Fitting a minibinder to a ribose ABC transporter protein

The surface this binder covers is mostly loop, with exposed aromatic side chains and backbone groups, bordered by short stretches of strand and a helix. It belongs to a ribose ABC transporter protein from Geminicoccaceae, possibly a single domain of it.

The target sequence: MLIGLDPLLSGDLLRHLRLMGHGDALCIADSNFPGRSTAERAGGAFVEVAADAEAVGRAILSVLPLDSFVAYPVVRMEPIGRPDEMTAAHAAFARMVEDVAGPGWAMGGLERYAFYEAALRCRLVVATLARGAYANFILTKGVVGPDGAVVRAVP

The starting binder, 66 residues in three helices: DDAAIRAADASVEVLARYYIEQGEAGEFEDIIRRLRDDQAAIDRRLDRFFDRALERFRRLVAESRQ

Here is the predicted structure of the unmutated complex.
């Protein structure tokens, strides 16, 4: 254990988060998502975390800056045929993002197969124990400036 | 979703200045192009946003050489 770090941040997870550059993405995957094969085809890393998607997202965003250059640095997998629906898991994740990273970080959506295609471009897939349908998310890494703050326009 | 695009637009100059000050303008241009490909499936308006952001960035780079 390290002082000031969420217990879910293993050495392996921290290593992969630190190795991501600006604009690289990671996928937080539910228990039904083909995370290992997706990471292998992407040529990226695969890490398993024994927690729900919200808790894993909270741990990651406690150290990972979101990208202010994109409109949707957080993206959910849309329920099939229902692009505007926010499941309970989606809503909980969005509230967590605001709690941890502050306001102004919008969540977008991708249709299921477009989500799979986007996941093939991720540097890291983090498998979770989430059982809720469509509890899959993609996060895009931003920039930390010399003052230790996320580089963004003030809201 | 208009608010999301406006927020990203407002950050373009802050990020552009950061990369120019680091001497890494070419790296940011490559990042802009990659992000355009990644984000286009979410909202078609994002194609125009990235095209304008790239053009703005190139102007800021040119201005920084004067």
């Amino acid at each position: 254990m390290l002082i000031g770090l969420d217990p879910l941040l293993s050495g392996d997870l921290l290593r992969h988060l630190r190795l991501m550059g600006h604009g690289d993405a990671l996928c937080i995957a539910d228990s039904n998502f083909p995370g290992r094969s997706t990471a292998e085809r992407a040529g990226g890393a695969f890490v398993e975390v024994a927690a729900d998607a919200e808790a894993v997202g909270r741990a990651i965003l406690s150290v990972l800056p979101l990208d202010s250059f994109v409109a949707y640095p957080v993206v959910r997998m849309e329920p099939i045929g229902r692009p505007d629906e926010m499941t309970a898991a989606h809503a909980a994740f969005a509230r967590m993002v605001e709690d941890v990273a502050g306001p102004g970080w919008a969540m977008g959506g991708l249709e299921r197969y477009a989500f799979y295609e986007a996941a093939l471009r991720c540097r890291l897939v983090v498998a979770t124990l989430a059982r809720g349908a469509y509890a899959n998310f993609i996060l895009t890494k931003g920039v930390v400036g010399p003052d230790g703050a996320v580089v963004r326009a003030v809201p | 979703d208009d608010a999301a695009i406006r927020a990203a637009d407002a950050s373009v100059e802050v990020l552009a200045r950061y990369y120019i000050e680091q001497g890494e303008a070419g790296e940011f241009e490559d990042i802009i192009r990659r992000l355009r490909d990644d984000q286009a499936a979410i909202d078609r308006r994002l194609d125009r946003f990235f095209d304008r952001a790239l053009e703005r960035f190139r102007r800021l780079v040119a201005e920084s050489r004067q």

Every structure here, and every gain, loss or tie, is a computational estimate rather than a measurement. Each mutant is made from the best design so far, called the template, and compared with it.

What does A8L/F28I/A53T do? Binder A8 rests on target V70, F28 on target H22 and F69, and A53 on F69 too. Predicted affinity falls. The mutant cannot be placed reliably on the target, so no contacts explain the loss.

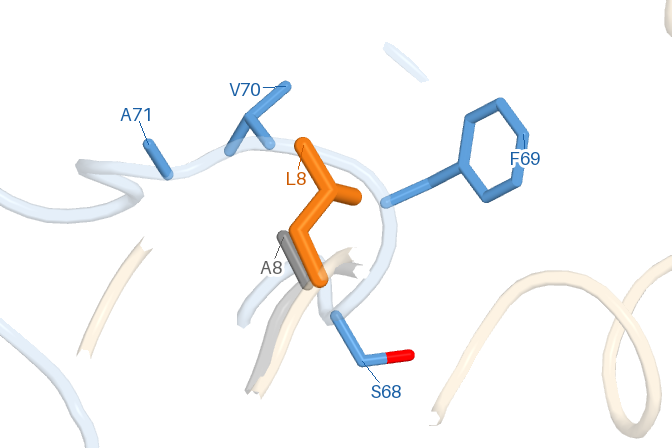
A8L beside target S68 to A71, with the old side chain gray, the new one orange and target residues blue. Only one of the repeated predictions is pictured each time, with dashes for its possible hydrogen bonds; the text follows the consensus of the predictions, so the two can differ.

What about A10I/R34H? Binder A10 grazes target A153, while R34 hydrogen-bonds to the backbone of target H22 and G23 and pairs with target D24. The predicted effect is strongly negative, and the binding geometry is uncertain. Histidine, shorter and mostly neutral, probably cannot replace arginine's polar links, though A10I may contribute.

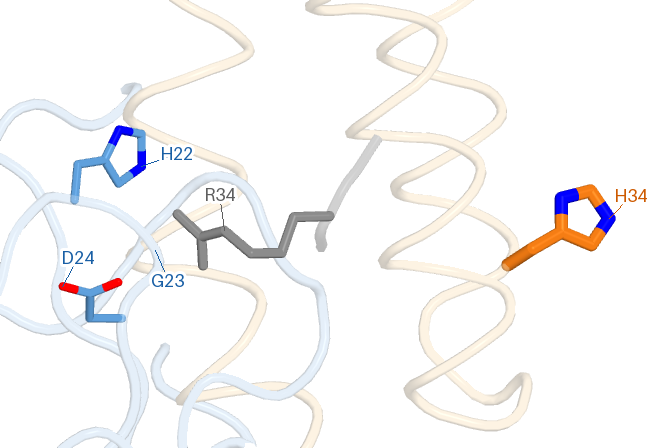
R34H overlaid on the template's pose, near target H22, G23 and D24.

How does L15I/F50Y fare? Both old residues touch target F69, and L15 also reaches target V143 and V151. It comes out ahead in the prediction and becomes the template. I15 keeps F69 and V151, while Y50 stays against F69 and hydrogen-bonds to the backbone of target F69 and A71. Binder Q39 also gains bonds to the backbone of target A71 and Y72. Satisfying these exposed loop groups plausibly explains the gain.

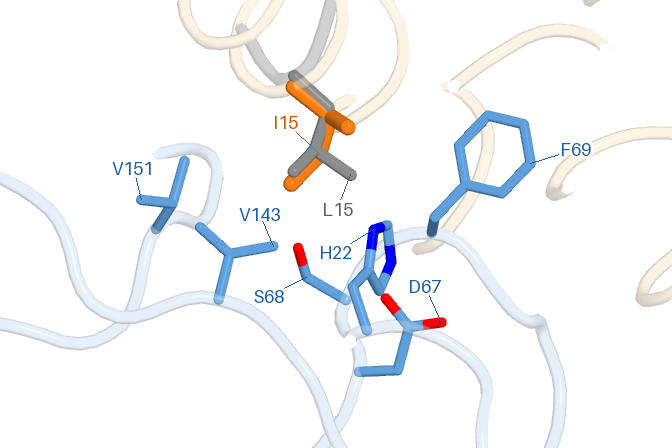
L15I among target F69, V143 and V151.

Where does A8S/F28L/Q39R land? Binder A8 now touches target A71, F28 lies against target H22 and F69, and Q39 makes those backbone bonds. Predicted affinity falls sharply. There is no dependable model of the complex, but arginine may be a poor substitute for an amide that both donates and accepts hydrogen bonds.

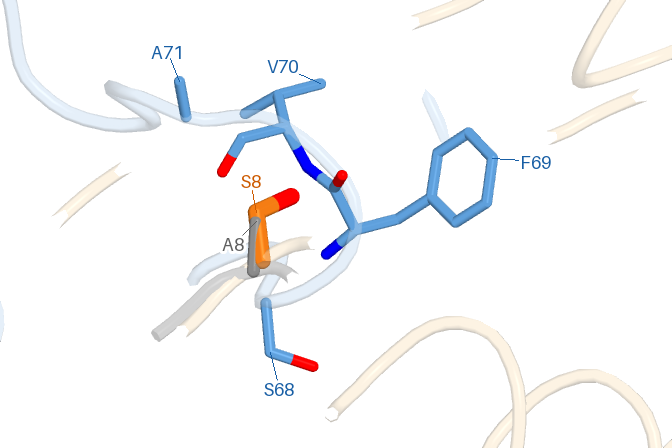
A8S next to target S68 to A71.

And A4V/I31Q? Binder A4 sits against target A71 and Y72, and I31 against target H22. This mutant comes out far behind in the prediction. Its placement is unresolved, and so is the cause.

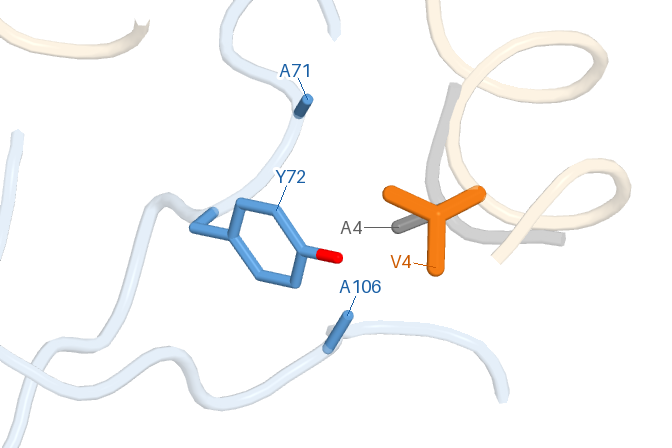
A4V with target A71, Y72 and A106.

What follows from A7R/V12F/R48P? Binder A7 brushes target S68, V12 touches target F69, and R48 in the third helix has no lasting partner. Predicted affinity rises, and all three edits are kept. R7 hydrogen-bonds to the backbone of target S68, V70, A71 and G104 and lies against W105. F12 meets target F69, and P48 stays off the interface. Arginine's reach or the larger aromatic surface could be responsible.

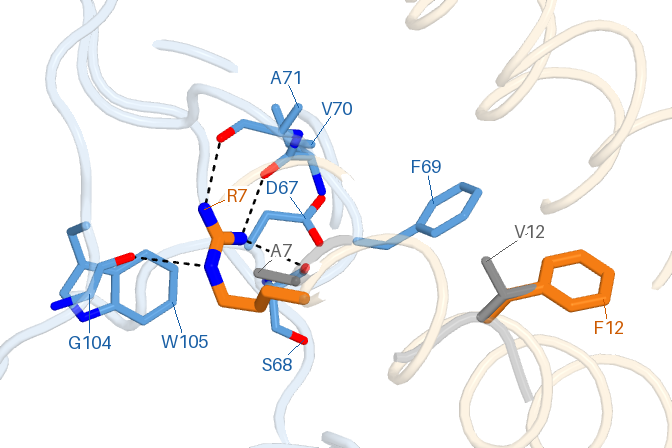
A7R and V12F near target D67 to A71, G104 and W105.

What happens with A4P/D37R? Binder A4 still touches target A71 and Y72, while D37 makes no consistent contact. The predicted effect is positive, making this the template. P4 keeps the same partners, and proline is often tolerated in a helix's first turn. R37 lies against target R121 despite their like charges, so the contacts do not readily explain the gain.

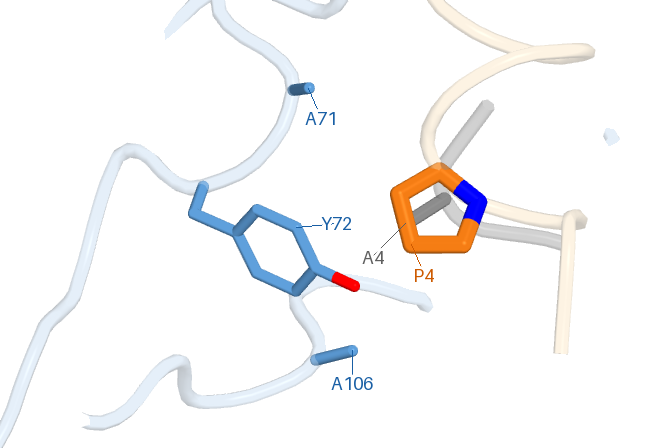
A4P beside target A71, Y72 and A106.

How about P4M/A8F/I31Y? Binder P4 covers target A71 and Y72, A8 touches target F69 and shares a backbone hydrogen bond with S68, and I31 meets target H22. Predicted affinity falls steeply. M4 loses Y72 and F8 loses the backbone bond, although Y31 adds hydrogen bonds to target H22 and D67. The bulkier residues may push the first helix off the loop.

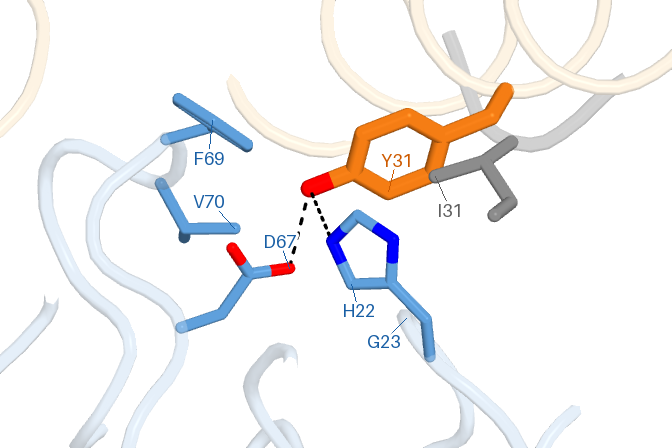
I31Y among target H22, G23, D67 and F69.

What comes of A8L/Y19L? Binder A8 lies close to target S68 and F69, and Y19 both touches and hydrogen-bonds to target H22. The mutant finishes far behind in the prediction, without a trustworthy placement. Leucine cannot make tyrosine's side-chain hydrogen bond, and it may crowd position 8.

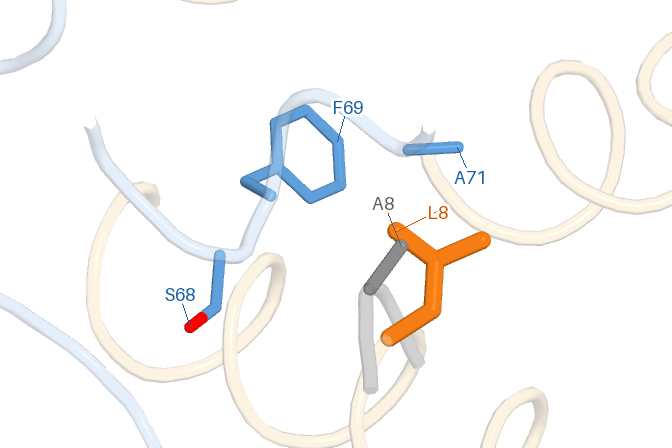
A8L overlaid on the template's pose, beside target S68, F69 and A71.

How does R37D/Q39Y/I42V compare? Along the second helix, binder R37 touches target R121, Q39 bonds to the backbone of target Y72, and I42 nestles among target Y72, V75, G108 and L110. The predicted effect is large and negative. D37 loses contact, Y39 touches only target V70, and V42 retains only L110. Losing this hold on Y72 is a likely cause.

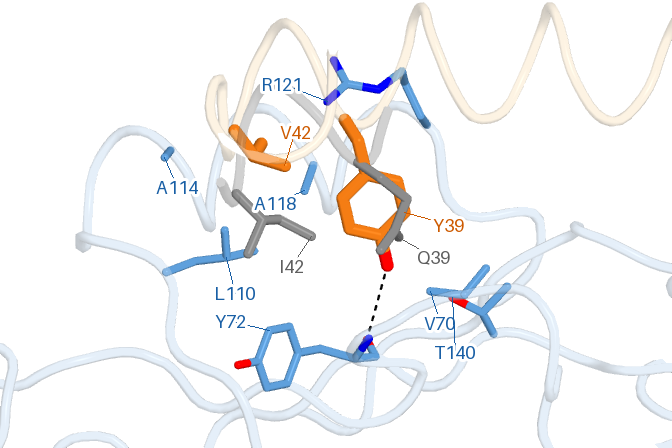
I42V and Q39Y near target V70, Y72 and L110, with the old binder overlaid on the new pose.

What does A16S/D38L change? Binder A16 has no regular partner, while D38 forms a salt bridge with target R121. Predicted affinity falls. S16 remains off the interface, and L38 only skims target L110, A118, I138 and T140. A charge pair seems to have been traded for very little packing.

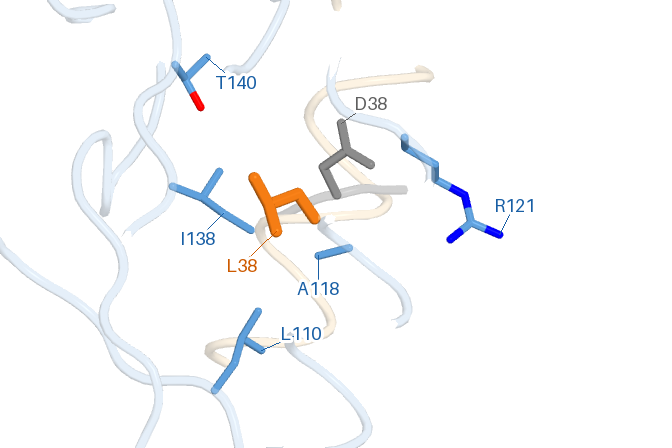
D38L with target L110, A118, R121, I138 and T140.

What of R7V/L46Y? Binder R7 touches target S68 and W105 and bonds to the backbone of A71 and G104, while L46 rests on target A71 and Y72. The prediction puts it far behind, and no reliable complex emerges. Valine's low helix propensity or crowding by tyrosine could be involved.

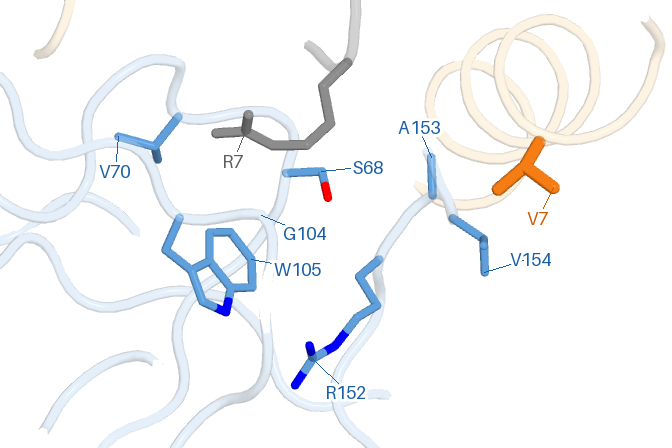
R7V overlaid on the template's pose, near target S68, G104 and W105.

Where does R7A/I15H/I31Y end up? Binder R7 has the contacts just described, I15 touches target F69, V143 and V151, and I31 touches target H22. It comes out ahead in the prediction and takes over as template. A7 makes only glancing contact, so arginine's bonds are dispensable in this setting. H15 fits among target H22, S68, F69 and V151. Y31 again bonds to target H22 and D67 while lying against H22, G23 and F69. The two rings may help by bridging neighboring target loops, which suggests that the earlier loss with I31Y came from its companion edits.

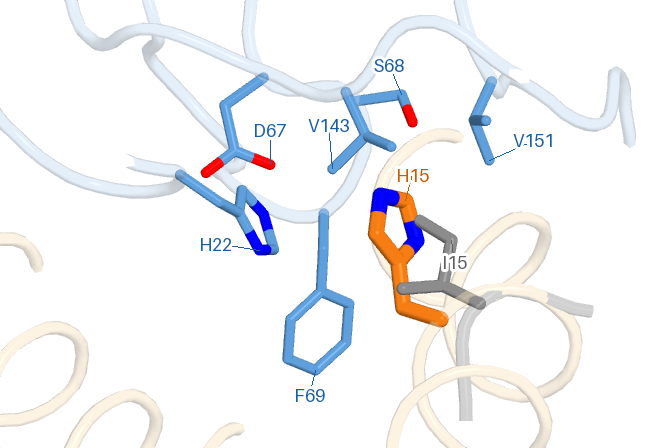
I15H among target H22, S68, F69 and V151.

What is the effect of S11A/D38F/I42V? Binder S11 hydrogen-bonds to target S68 and the backbone of A153, D38 pairs with target R121, and I42 occupies the patch beside target Y72. Predicted affinity is essentially unchanged, and the template stays. A11 touches target S68 and F69, V42 keeps isoleucine's partners, and F38 settles against target V75 and A118. That packing may offset the lost polar contacts.

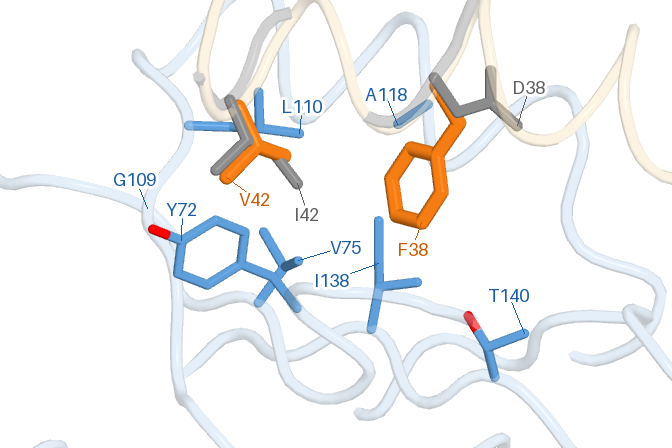
I42V and D38F near target Y72, V75, L110 and A118.

How does A8L/R37A/Q39R turn out? Binder A8 touches target F69 and A71, R37 touches target R121, and Q39 lies on target V70 and Y72 while bonding to the loop backbone. Predicted affinity falls a long way. L8 contacts target F69 and V70, but A37 and R39 find no stable partner. Glutamine's lost bonds and extra bulk at position 8 are both suspects.

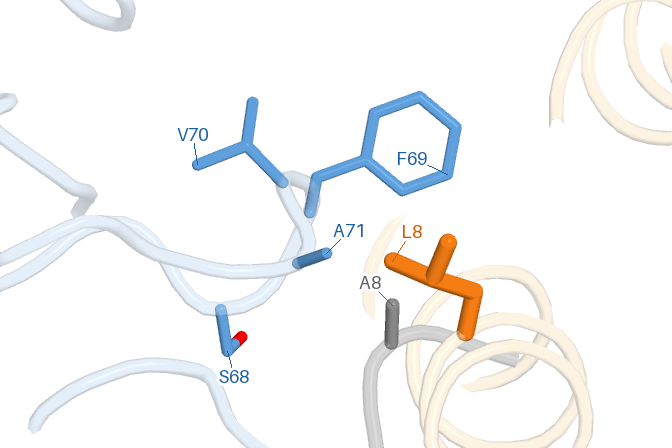
A8L alongside target S68, F69, V70 and A71.

And F12L/D38I? Binder F12 leans on target F69, and D38 pairs with target R121. The predicted effect is heavily negative. L12 still touches F69, while I38 reaches only target A118. Isoleucine may pack too little to repay the salt bridge, and losing the ring at position 12 may add to the cost.

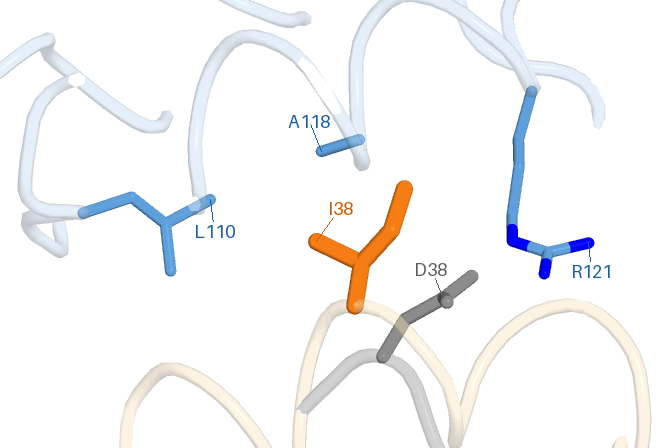
D38I beside target L110, A118 and R121.

The best design overall, far ahead of the start in the prediction, carries A4P/V12F/L15H/I31Y/D37R/R48P/F50Y, with position 7 back at alanine.

Its sequence: DDAPIRAADASFEVHARYYIEQGEAGEFEDYIRRLRRDQAAIDRRLDPFYDRALERFRRLVAESRQ

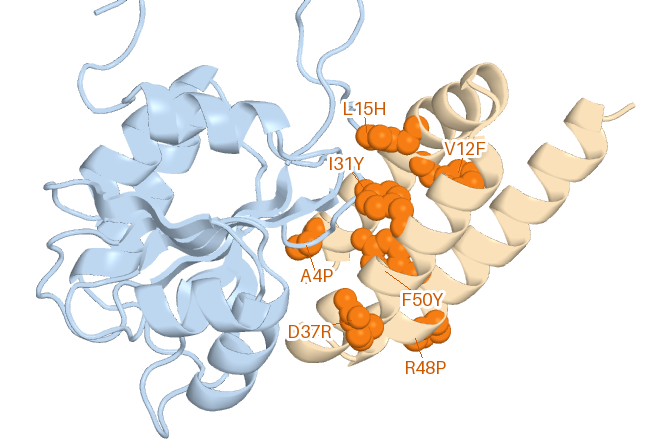
The final complex, with the target pale blue, the binder pale orange and side chains that differ from the start as orange spheres.

The predictions favor a binder that surrounds target F69 and supplies hydrogen bonds to its loop. In the final, confidently modelled interface, binder F12, H15, F28, Y31, L35 and Y50 gather around that residue. Binder Q39 and Y50 bond to the loop backbone, Y19 and Y31 bond to target H22, and P4, I42 and L46 give target Y72 nonpolar cover. Binder position 38 appears to need either an acid facing target R121 or a ring large enough to pack nearby.

Because edits always come in groups, the lessons for single positions remain inferences. With that caution, the predictions favor avoiding anything larger than alanine at binder position 8, arginine or tyrosine in place of Q39, and leucine or isoleucine at positions 28 and 38.